# Designing a minibinder against holo-[acyl-carrier-protein] synthase

The binder covers a largely helical surface near the N-terminus of holo-[acyl-carrier-protein] synthase from Actinomycetes, where nonpolar side chains lie among charged ones. The binder itself is a helical protein of 87 residues. All structures and binding outcomes here are computed predictions, with no laboratory measurement behind them.

Target sequence: MIIGHGVDIVDIASFAAQLAAPGSRFGDVFTARERAESVRRANPDASFAARWAAKEAAVKAWCQACAPAAPPLAPDQLDWSHLGVITDRWGRPQLSITGDLAAALNSLTDRWGPVRWHLSLSHDGPLALASVVMSADTPPGFRVDNT

Starting binder: MSRREARRAARRAARELLRAIRRARSPREAQRALRRMDPRAADDLFGYLNDNDQTEGFWALYRLRFGPPPSEELVREVIETLEEVLR

Backbone model:
Amino acid sequence: MIIGHGVDIVDIASFAAQLAAPGSRFGDVFTARERAESVRRANPDASFAARWAAKEAAVKAWCQACAPAAPPLAPDQLDWSHLGVITDRWGRPQLSITGDLAAALNSLTDRWGPVRWHLSLSHDGPLALASVVMSADTPPGFRVDNT
Amino acid sequence: MSRREARRAARRAARELLRAIRRARSPREAQRALRRMDPRAADDLFGYLNDNDQTEGFWALYRLRFGPPPSEELVREVIETLEEVLR
């Protein structure tokens, strides 16, 4: 069952300018692993922009999954580095959720049971795009215990 | 690669780059020096900064390599980063 969907589009050059601005701490949204992976890509700016789009899309999906309730963390309360975007050995993007955000997901798991994140990234020309789907196997208010 | 080998590779890259930047007559020349650097040596430097929580240095180096025409202040920040690697 799809419980949330988020999409975000990022202008690569505009995002790169935010990262490059004097005194900017905007790069703090990325983990060490995200930095290591992106800096080695053929187009590092596009890689960073796509990961940022993924973080934004994930928050949008989460907000939708919480409806009609407000999400337990407001966007200005998020540590964006706790919403990591990493790749597996085949280059497939995955969300790595830690810290306060992982704790905040408990309200969704109480309602839906275990939730899954599905992430796709793309970039072409000036734009990076991310799509995030949240899904659950169990209907609301019901869980199946497997042993 | 061992931590000792990684440090030696990063220090070698830092010395090479620092010498080139100090000879540069403008911020654009400093940027070109980094962009002409052996990609493997640049990766060693980025990796070392990242692995040693030198995040401000990482982004200063990133901005110099990939960003728009640099300021003199950015070049000074990169110099300080390289000097810290060599300390």
């Amino acid at each position: 069952m799809i419980i949330g969907h988020g999409v975000d589009i990022v202008d690569i050059a505009s995002f790169a300018a935010q990262l490059a601005a004097p005194g900017s701490r905007f790069g703090d949204v990325f983990t060490a692993r995200e930095r290591a992976e992106s800096v080695r890509r053929a187009n590092p700016d596009a890689s960073f922009a796509a990961r940022w789009a993924a973080k934004e899309a994930a928050v949008k999906a989460w907000c939708q999954a919480c409806a009609p309730a407000a999400p337990p963390l407001a966007p200005d309360q998020l540590d964006w580095s706790h919403l990591g975007v990493i790749t597996d050995r085949w280059g497939r993007p995955q969300l790595s959720i830690t810290g306060d955000l992982a704790a905040a997901l408990n309200s969704l798991t109480d309602r839906w049971g275990p939730v899954r994140w599905h992430l796709s990234l793309s970039h072409d020309g000036p734009l990076a795009l991310a799509s995030v789907v949240m899904s659950a196997d169990t209907p609301p208010g019901f869980r199946v215990d497997n042993t | 690669m061992s931590r000792r080998e990684a440090r030696r590779a990063a220090r070698r890259a830092a010395r090479e780059l620092l010498r080139a930047i100090r000879r540069a007559r403008s911020p654009r020349e400093a940027q070109r020096a980094l962009r002409r650097m052996d990609p493997r040596a640049a990766d060693d430097l980025f990796g070392y900064l990242n692995d040693n929580d030198q995040t401000e240095g990482f982004w200063a180096l990133y901005r110099l390599r990939f960003g728009p025409p640099p300021s003199e202040e950015l070049v000074r920040e990169v110099i300080e980063t390289l000097e810290e690697v060599l300390r």

Each variant is made from the current lead, initially the starting binder, and compared with it. Changes always refer to the binder.

## 1. N50F/W59R

What follows from changing N50 in helix 3 and W59 in helix 4 together?

Prediction: N50F/W59R is predicted to diminish binding greatly, and the lead stands. N50 hydrogen-bonds to target R35 and the A32 backbone, while W59 rests against target L19, G27, F30, R35 and F48. The variant finds no reliable placement. Phenylalanine cannot make those bonds, and arginine brings charge to a mostly nonpolar site, so either could be responsible.

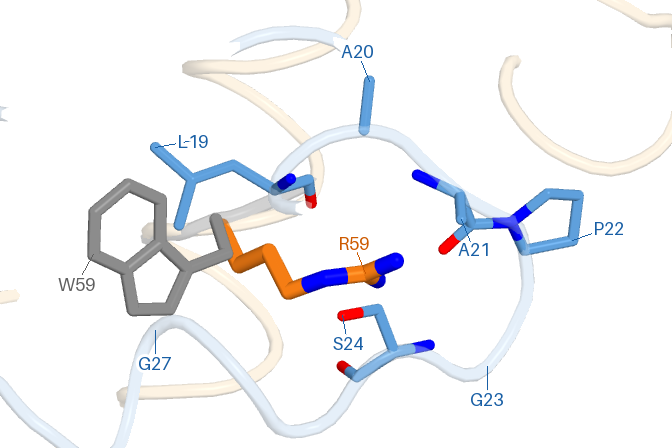
W59R, overlaid on the earlier pose, with the old side chain gray, the new one orange and target residues including L19, S24 and G27 blue. Only one of the repeated predictions is pictured each time, with dashes for its possible hydrogen bonds; a bond that most other predictions lack is treated as absent in the text.

## 2. D43F/F58K

How does the binder fare with a ring added in helix 3 and one removed from helix 4?

Prediction: D43F/F58K is predicted to destabilize the complex severely and is set aside. D43 only grazes target R40, whereas F58 lies against target R35 and V39. The variant's position is too uncertain to read contacts. Lysine beside R35 may be repelled, but the effects of the changes cannot be separated.

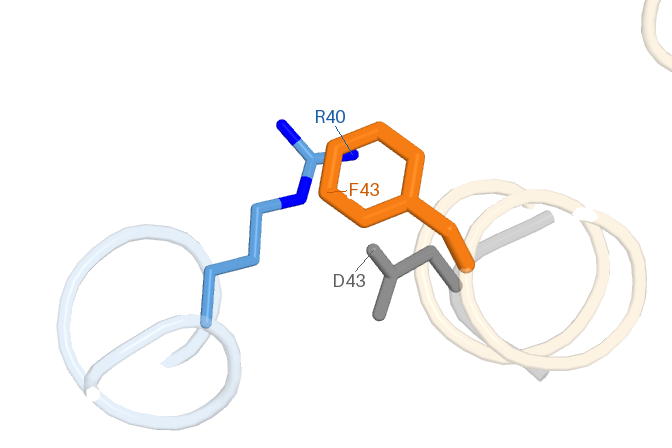
D43F near target R40, overlaid on the earlier pose.

## 3. F66L

Can leucine stand in for phenylalanine in helix 4?

Prediction: F66L is predicted to diminish binding, so F66 stays. The ring sits against target P44, while leucine contacts target A20 instead. Aromatic faces stack well on proline, which may explain the difference.

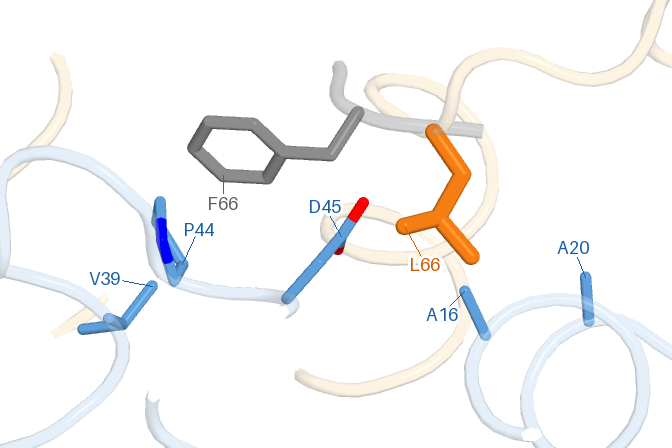
F66L with target A20, V39 and P44.

## 4. T55V

What does replacing a hydroxyl with a methyl do in the loop before helix 4?

Prediction: A boost in binding is predicted for T55V, which becomes the current lead. T55 only brushes target D28 and R35, but the similarly shaped valine settles against R35. Arginine has a hydrocarbon stem beneath its charged tip, a plausible partner for a nonpolar side chain.

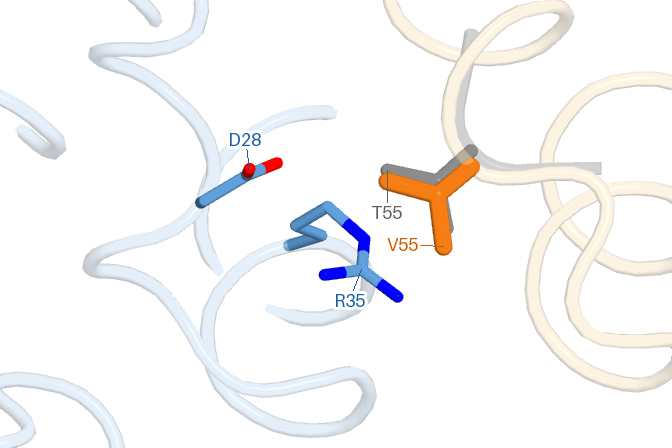
T55V with target D28 and R35.

## 5. Y62L/R63H

What happens when neighbors in helix 4 are both shortened?

Prediction: Y62L/R63H is predicted to diminish binding sharply and is dropped. Y62 contacts target V39, P44 and F48 and hydrogen-bonds to the backbone and side chain of D45. Leucine keeps only P44 and F48. R63 bonds to the backbone of target L19 and S24, whereas histidine merely leans on L19 and A20. Lost hydrogen bonds are a likely cause, though neither change is isolated.

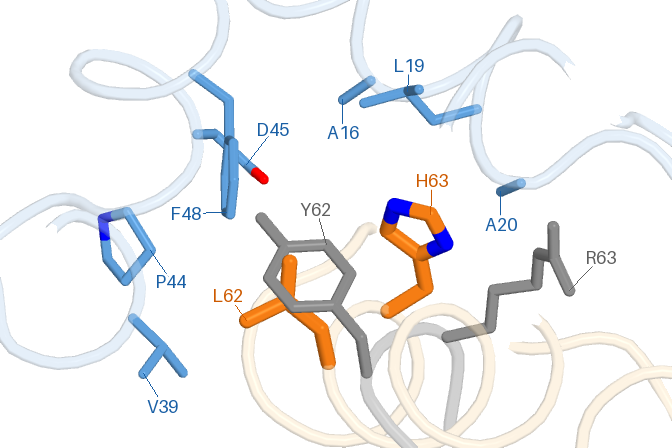
Y62L/R63H with target L19, A20, V39, P44, D45 and F48.

## 6. D43L

How does leucine compare with aspartate at this helix 3 position?

Prediction: D43L is predicted to stabilize the complex and joins T55V in the current lead. In the T55V design, D43 forms a salt bridge with target R40. Leucine gives that up and packs against both V39 and R40. Salt bridges near a surface compete with water, so covering nonpolar atoms may be worth more here.

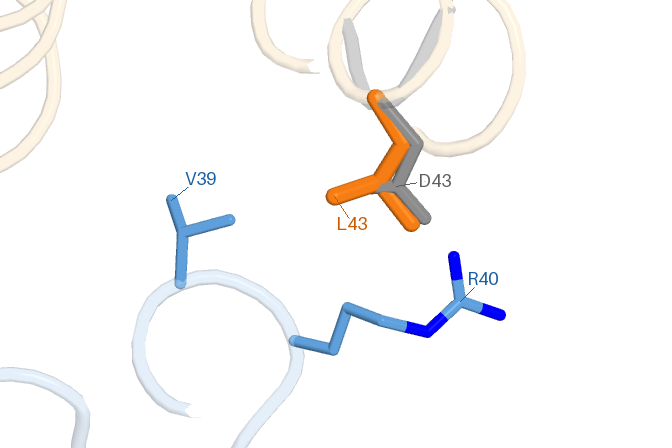
D43L with target V39 and R40.

## 7. F66Y

Does a hydroxyl on the ring at position 66 matter?

Prediction: F66Y is predicted to leave binding essentially unchanged, and the lead keeps F66. Both rings rest on target P44, and the hydroxyl finds no hydrogen-bond partner on the target. This fits the idea that the ring does the work.

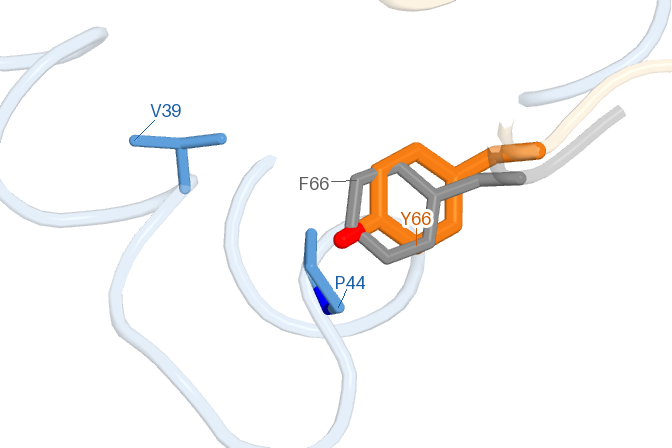
F66Y with target V39 and P44.

## 8. W59F

Is one aromatic side chain as good as another at position 59?

Prediction: With W59F, the complex is predicted to be strongly destabilized, so tryptophan remains. Phenylalanine still reaches target G27, R35 and F48 but misses L19 and F30. Binder L43 and Y62 also lose their contact with target V39. The larger indole seems to fill this site and help seat the surrounding interface.

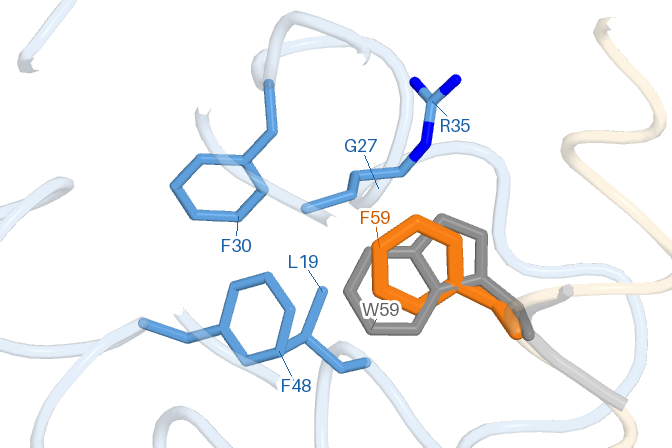
W59F with target L19, G27, F30, R35 and F48.

## 9. F58W/E72P

What comes of a larger ring in helix 4 together with a proline in helix 5?

Prediction: F58W/E72P is predicted to boost binding, and both changes enter the current lead. W58 keeps the old contacts with target R35 and V39 and extends to F48. Binder F66 gains contact with target V39 as L43 loses it. Position 72 has no lasting target contact either way. The broader ring is a plausible explanation, but proline could contribute through the fold.

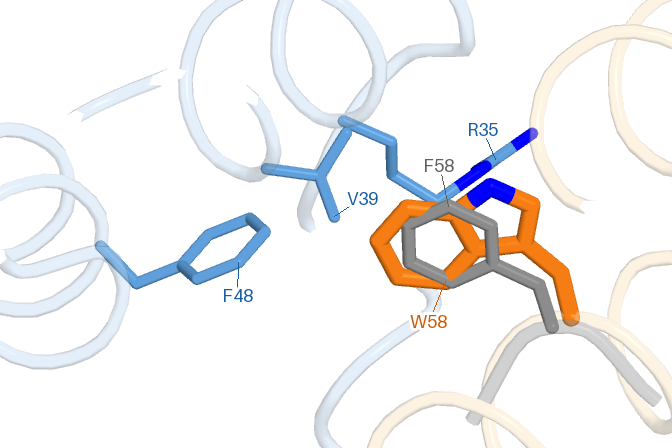
F58W with target R35, V39 and F48.

## 10. Y62N/P68N

How do asparagines serve at position 62 and in the loop after helix 4?

Prediction: A large loss of binding is predicted for Y62N/P68N, and the lead is unchanged. No dependable pose emerges. Asparagine is probably too short and polar to cover target V39, P44 and F48 while reaching D45 as Y62 does. P68 only skims target A20, but replacing it could loosen the loop.

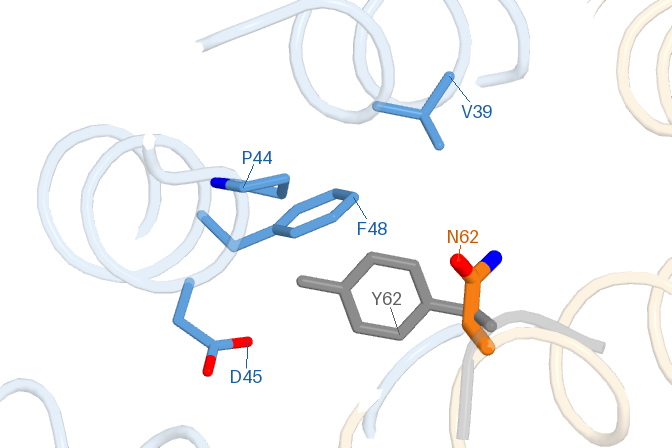
Y62N with target V39, P44, D45 and F48, overlaid on the earlier pose.

## 11. F46L

What is the effect of leucine at position 46 in helix 3?

Prediction: F46L is predicted to destabilize the complex and is not kept. F46 lies against target V39, which leucine hardly reaches. Both are hydrophobic, so size and shape probably make the difference.

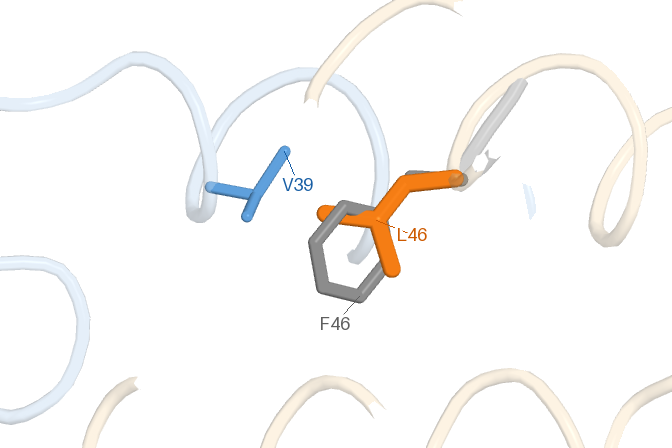
F46L with target V39.

## 12. R87A

What does trimming the binder's last side chain do?

Prediction: R87A is predicted to diminish binding substantially, so R87 stays. Neither arginine nor alanine makes a persistent contact with the target, and the contacts do not explain this result.

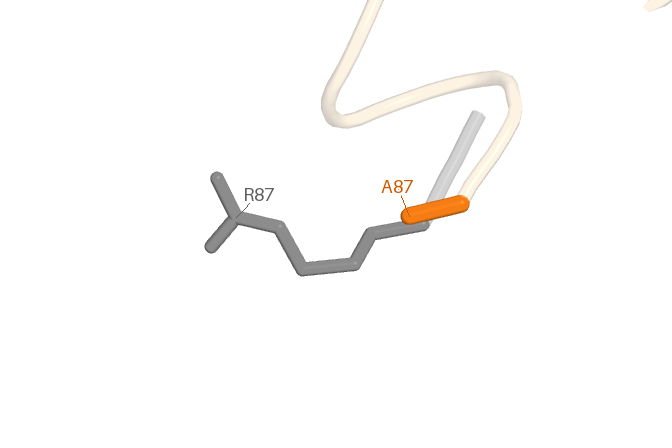
R87A, with no target residue close enough to be drawn.

## 13. Y62F/R63A

What if position 62 keeps its ring without the hydroxyl while position 63 becomes alanine?

Prediction: Severe destabilization of the complex is predicted for Y62F/R63A, which is discarded. The variant cannot be placed with confidence. Phenylalanine lacks the hydroxyl for bonding to target D45, and alanine cannot replace the bonds from R63 to the target's L19 and S24 backbone. The cost of each is unresolved.

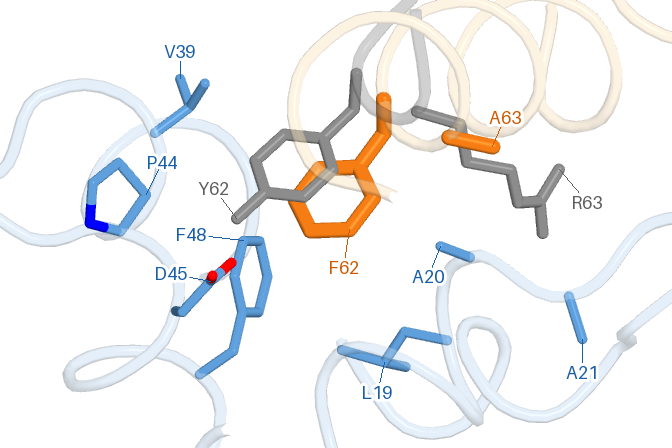
Y62F/R63A with target L19, A20, V39, P44, D45 and F48.

## 14. Y62M

Can a flexible methionine take the place of tyrosine?

Prediction: Y62M is predicted to diminish binding greatly, leaving the lead as it is. Methionine holds on to target P44 and F48 but loses V39 and the hydrogen bonds to D45. Binder F66 also slips off target V39. This single change shows that Y62 matters in itself, probably through both ring and hydroxyl.

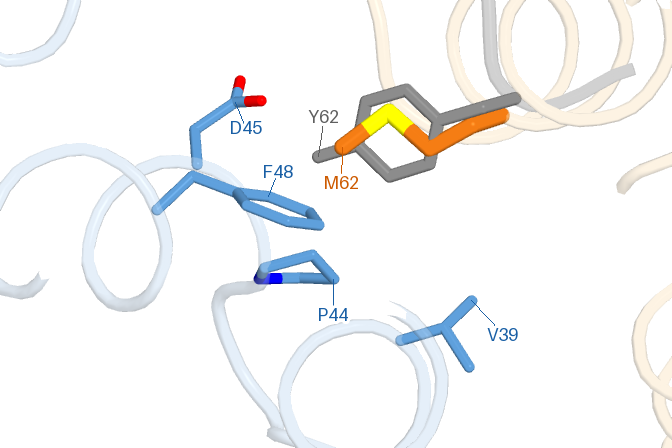
Y62M with target V39, P44, D45 and F48.

## 15. L43I

Does the position of a side-chain branch matter at residue 43?

Prediction: L43I is predicted to destabilize the complex, and leucine is retained. In the current lead, L43 only lightly touches target V39 and R40, whereas isoleucine packs against R40. The contacts therefore do not account for the outcome. Isoleucine branches next to the backbone and may suit helix 3 less well.

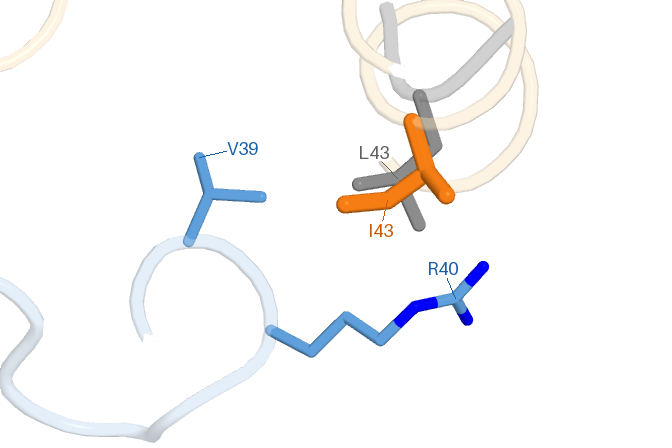
L43I with target V39 and R40.

## 16. N50F/W58F

How does the binder respond to phenylalanine at both 50 and 58?

Prediction: Binding is predicted to be much diminished by N50F/W58F, which is not adopted. No trustworthy pose is found. The changes remove the amide that bonds to target A32 and R35 and shrink the ring that reaches target F48. Earlier leads dock with F58, and variant 1 also carries N50F, so suspicion falls on N50F, although it is never tested alone.

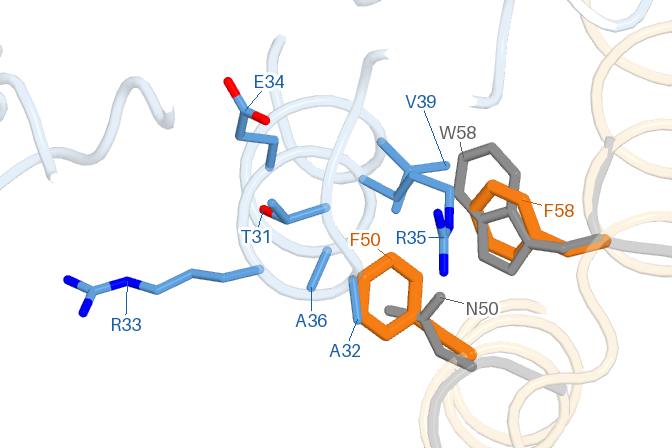
N50F/W58F with target A32, R35, A36 and V39, overlaid on the earlier pose.

## 17. F66M

How does methionine compare with the ring at position 66?

Prediction: F66M is predicted to diminish binding, and phenylalanine stays. F66 spans target V39 and P44, while methionine meets only P44. With leucine also less favorable and tyrosine about equal, this position appears to prefer a flat aromatic face.

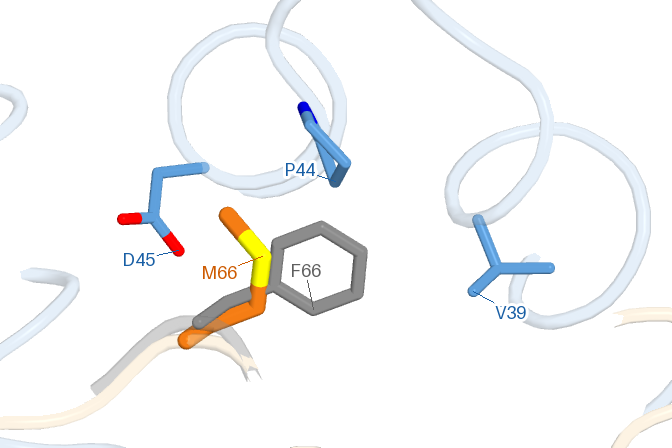
F66M with target V39, P44 and D45.

## What the target wants

The best design is variant 9, carrying D43L/T55V/F58W/E72P. It is predicted to bind far better than the starting binder, with a confidently modelled interface.

Final binder: MSRREARRAARRAARELLRAIRRARSPREAQRALRRMDPRAALDLFGYLNDNDQVEGWWALYRLRFGPPPSPELVREVIETLEEVLR

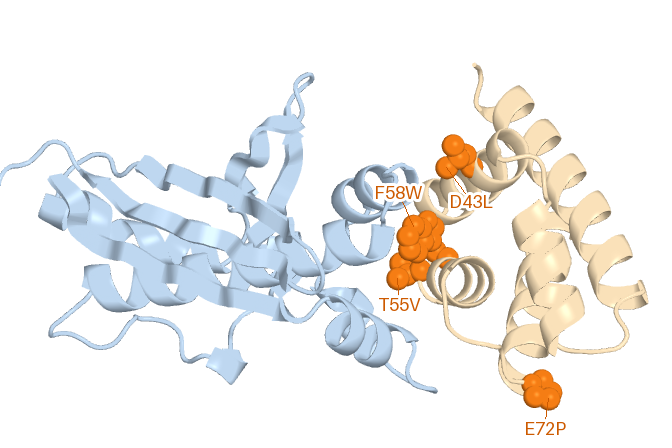
The final complex, with the target pale blue, the binder pale orange and side chains that differ from the start as orange spheres.

The predictions favor large aromatic side chains along binder helix 4. W59 fills the site formed by target L19, G27, F30, R35 and F48, and Y62 covers target V39, P44 and F48 while bonding to D45. Position 66 suits phenylalanine or tyrosine against target P44. W58, favored together with P72, spans target R35, V39 and F48.

Around this core, the predictions favor nonpolar side chains, even beside the target's arginines: V55 against R35, L43 near R40 and F46 against V39. Binder N50 and R63 supply hydrogen bonds to the target backbone and appear worth keeping, though each is changed only alongside another residue.

The changes to avoid are a smaller ring at 59, non-aromatic side chains at 46, 62 or 66, and isoleucine at 43. Positive charges at 58 or 59 occur only in strongly disfavored pairs. The predictions also favor keeping R87, for reasons the interface does not reveal.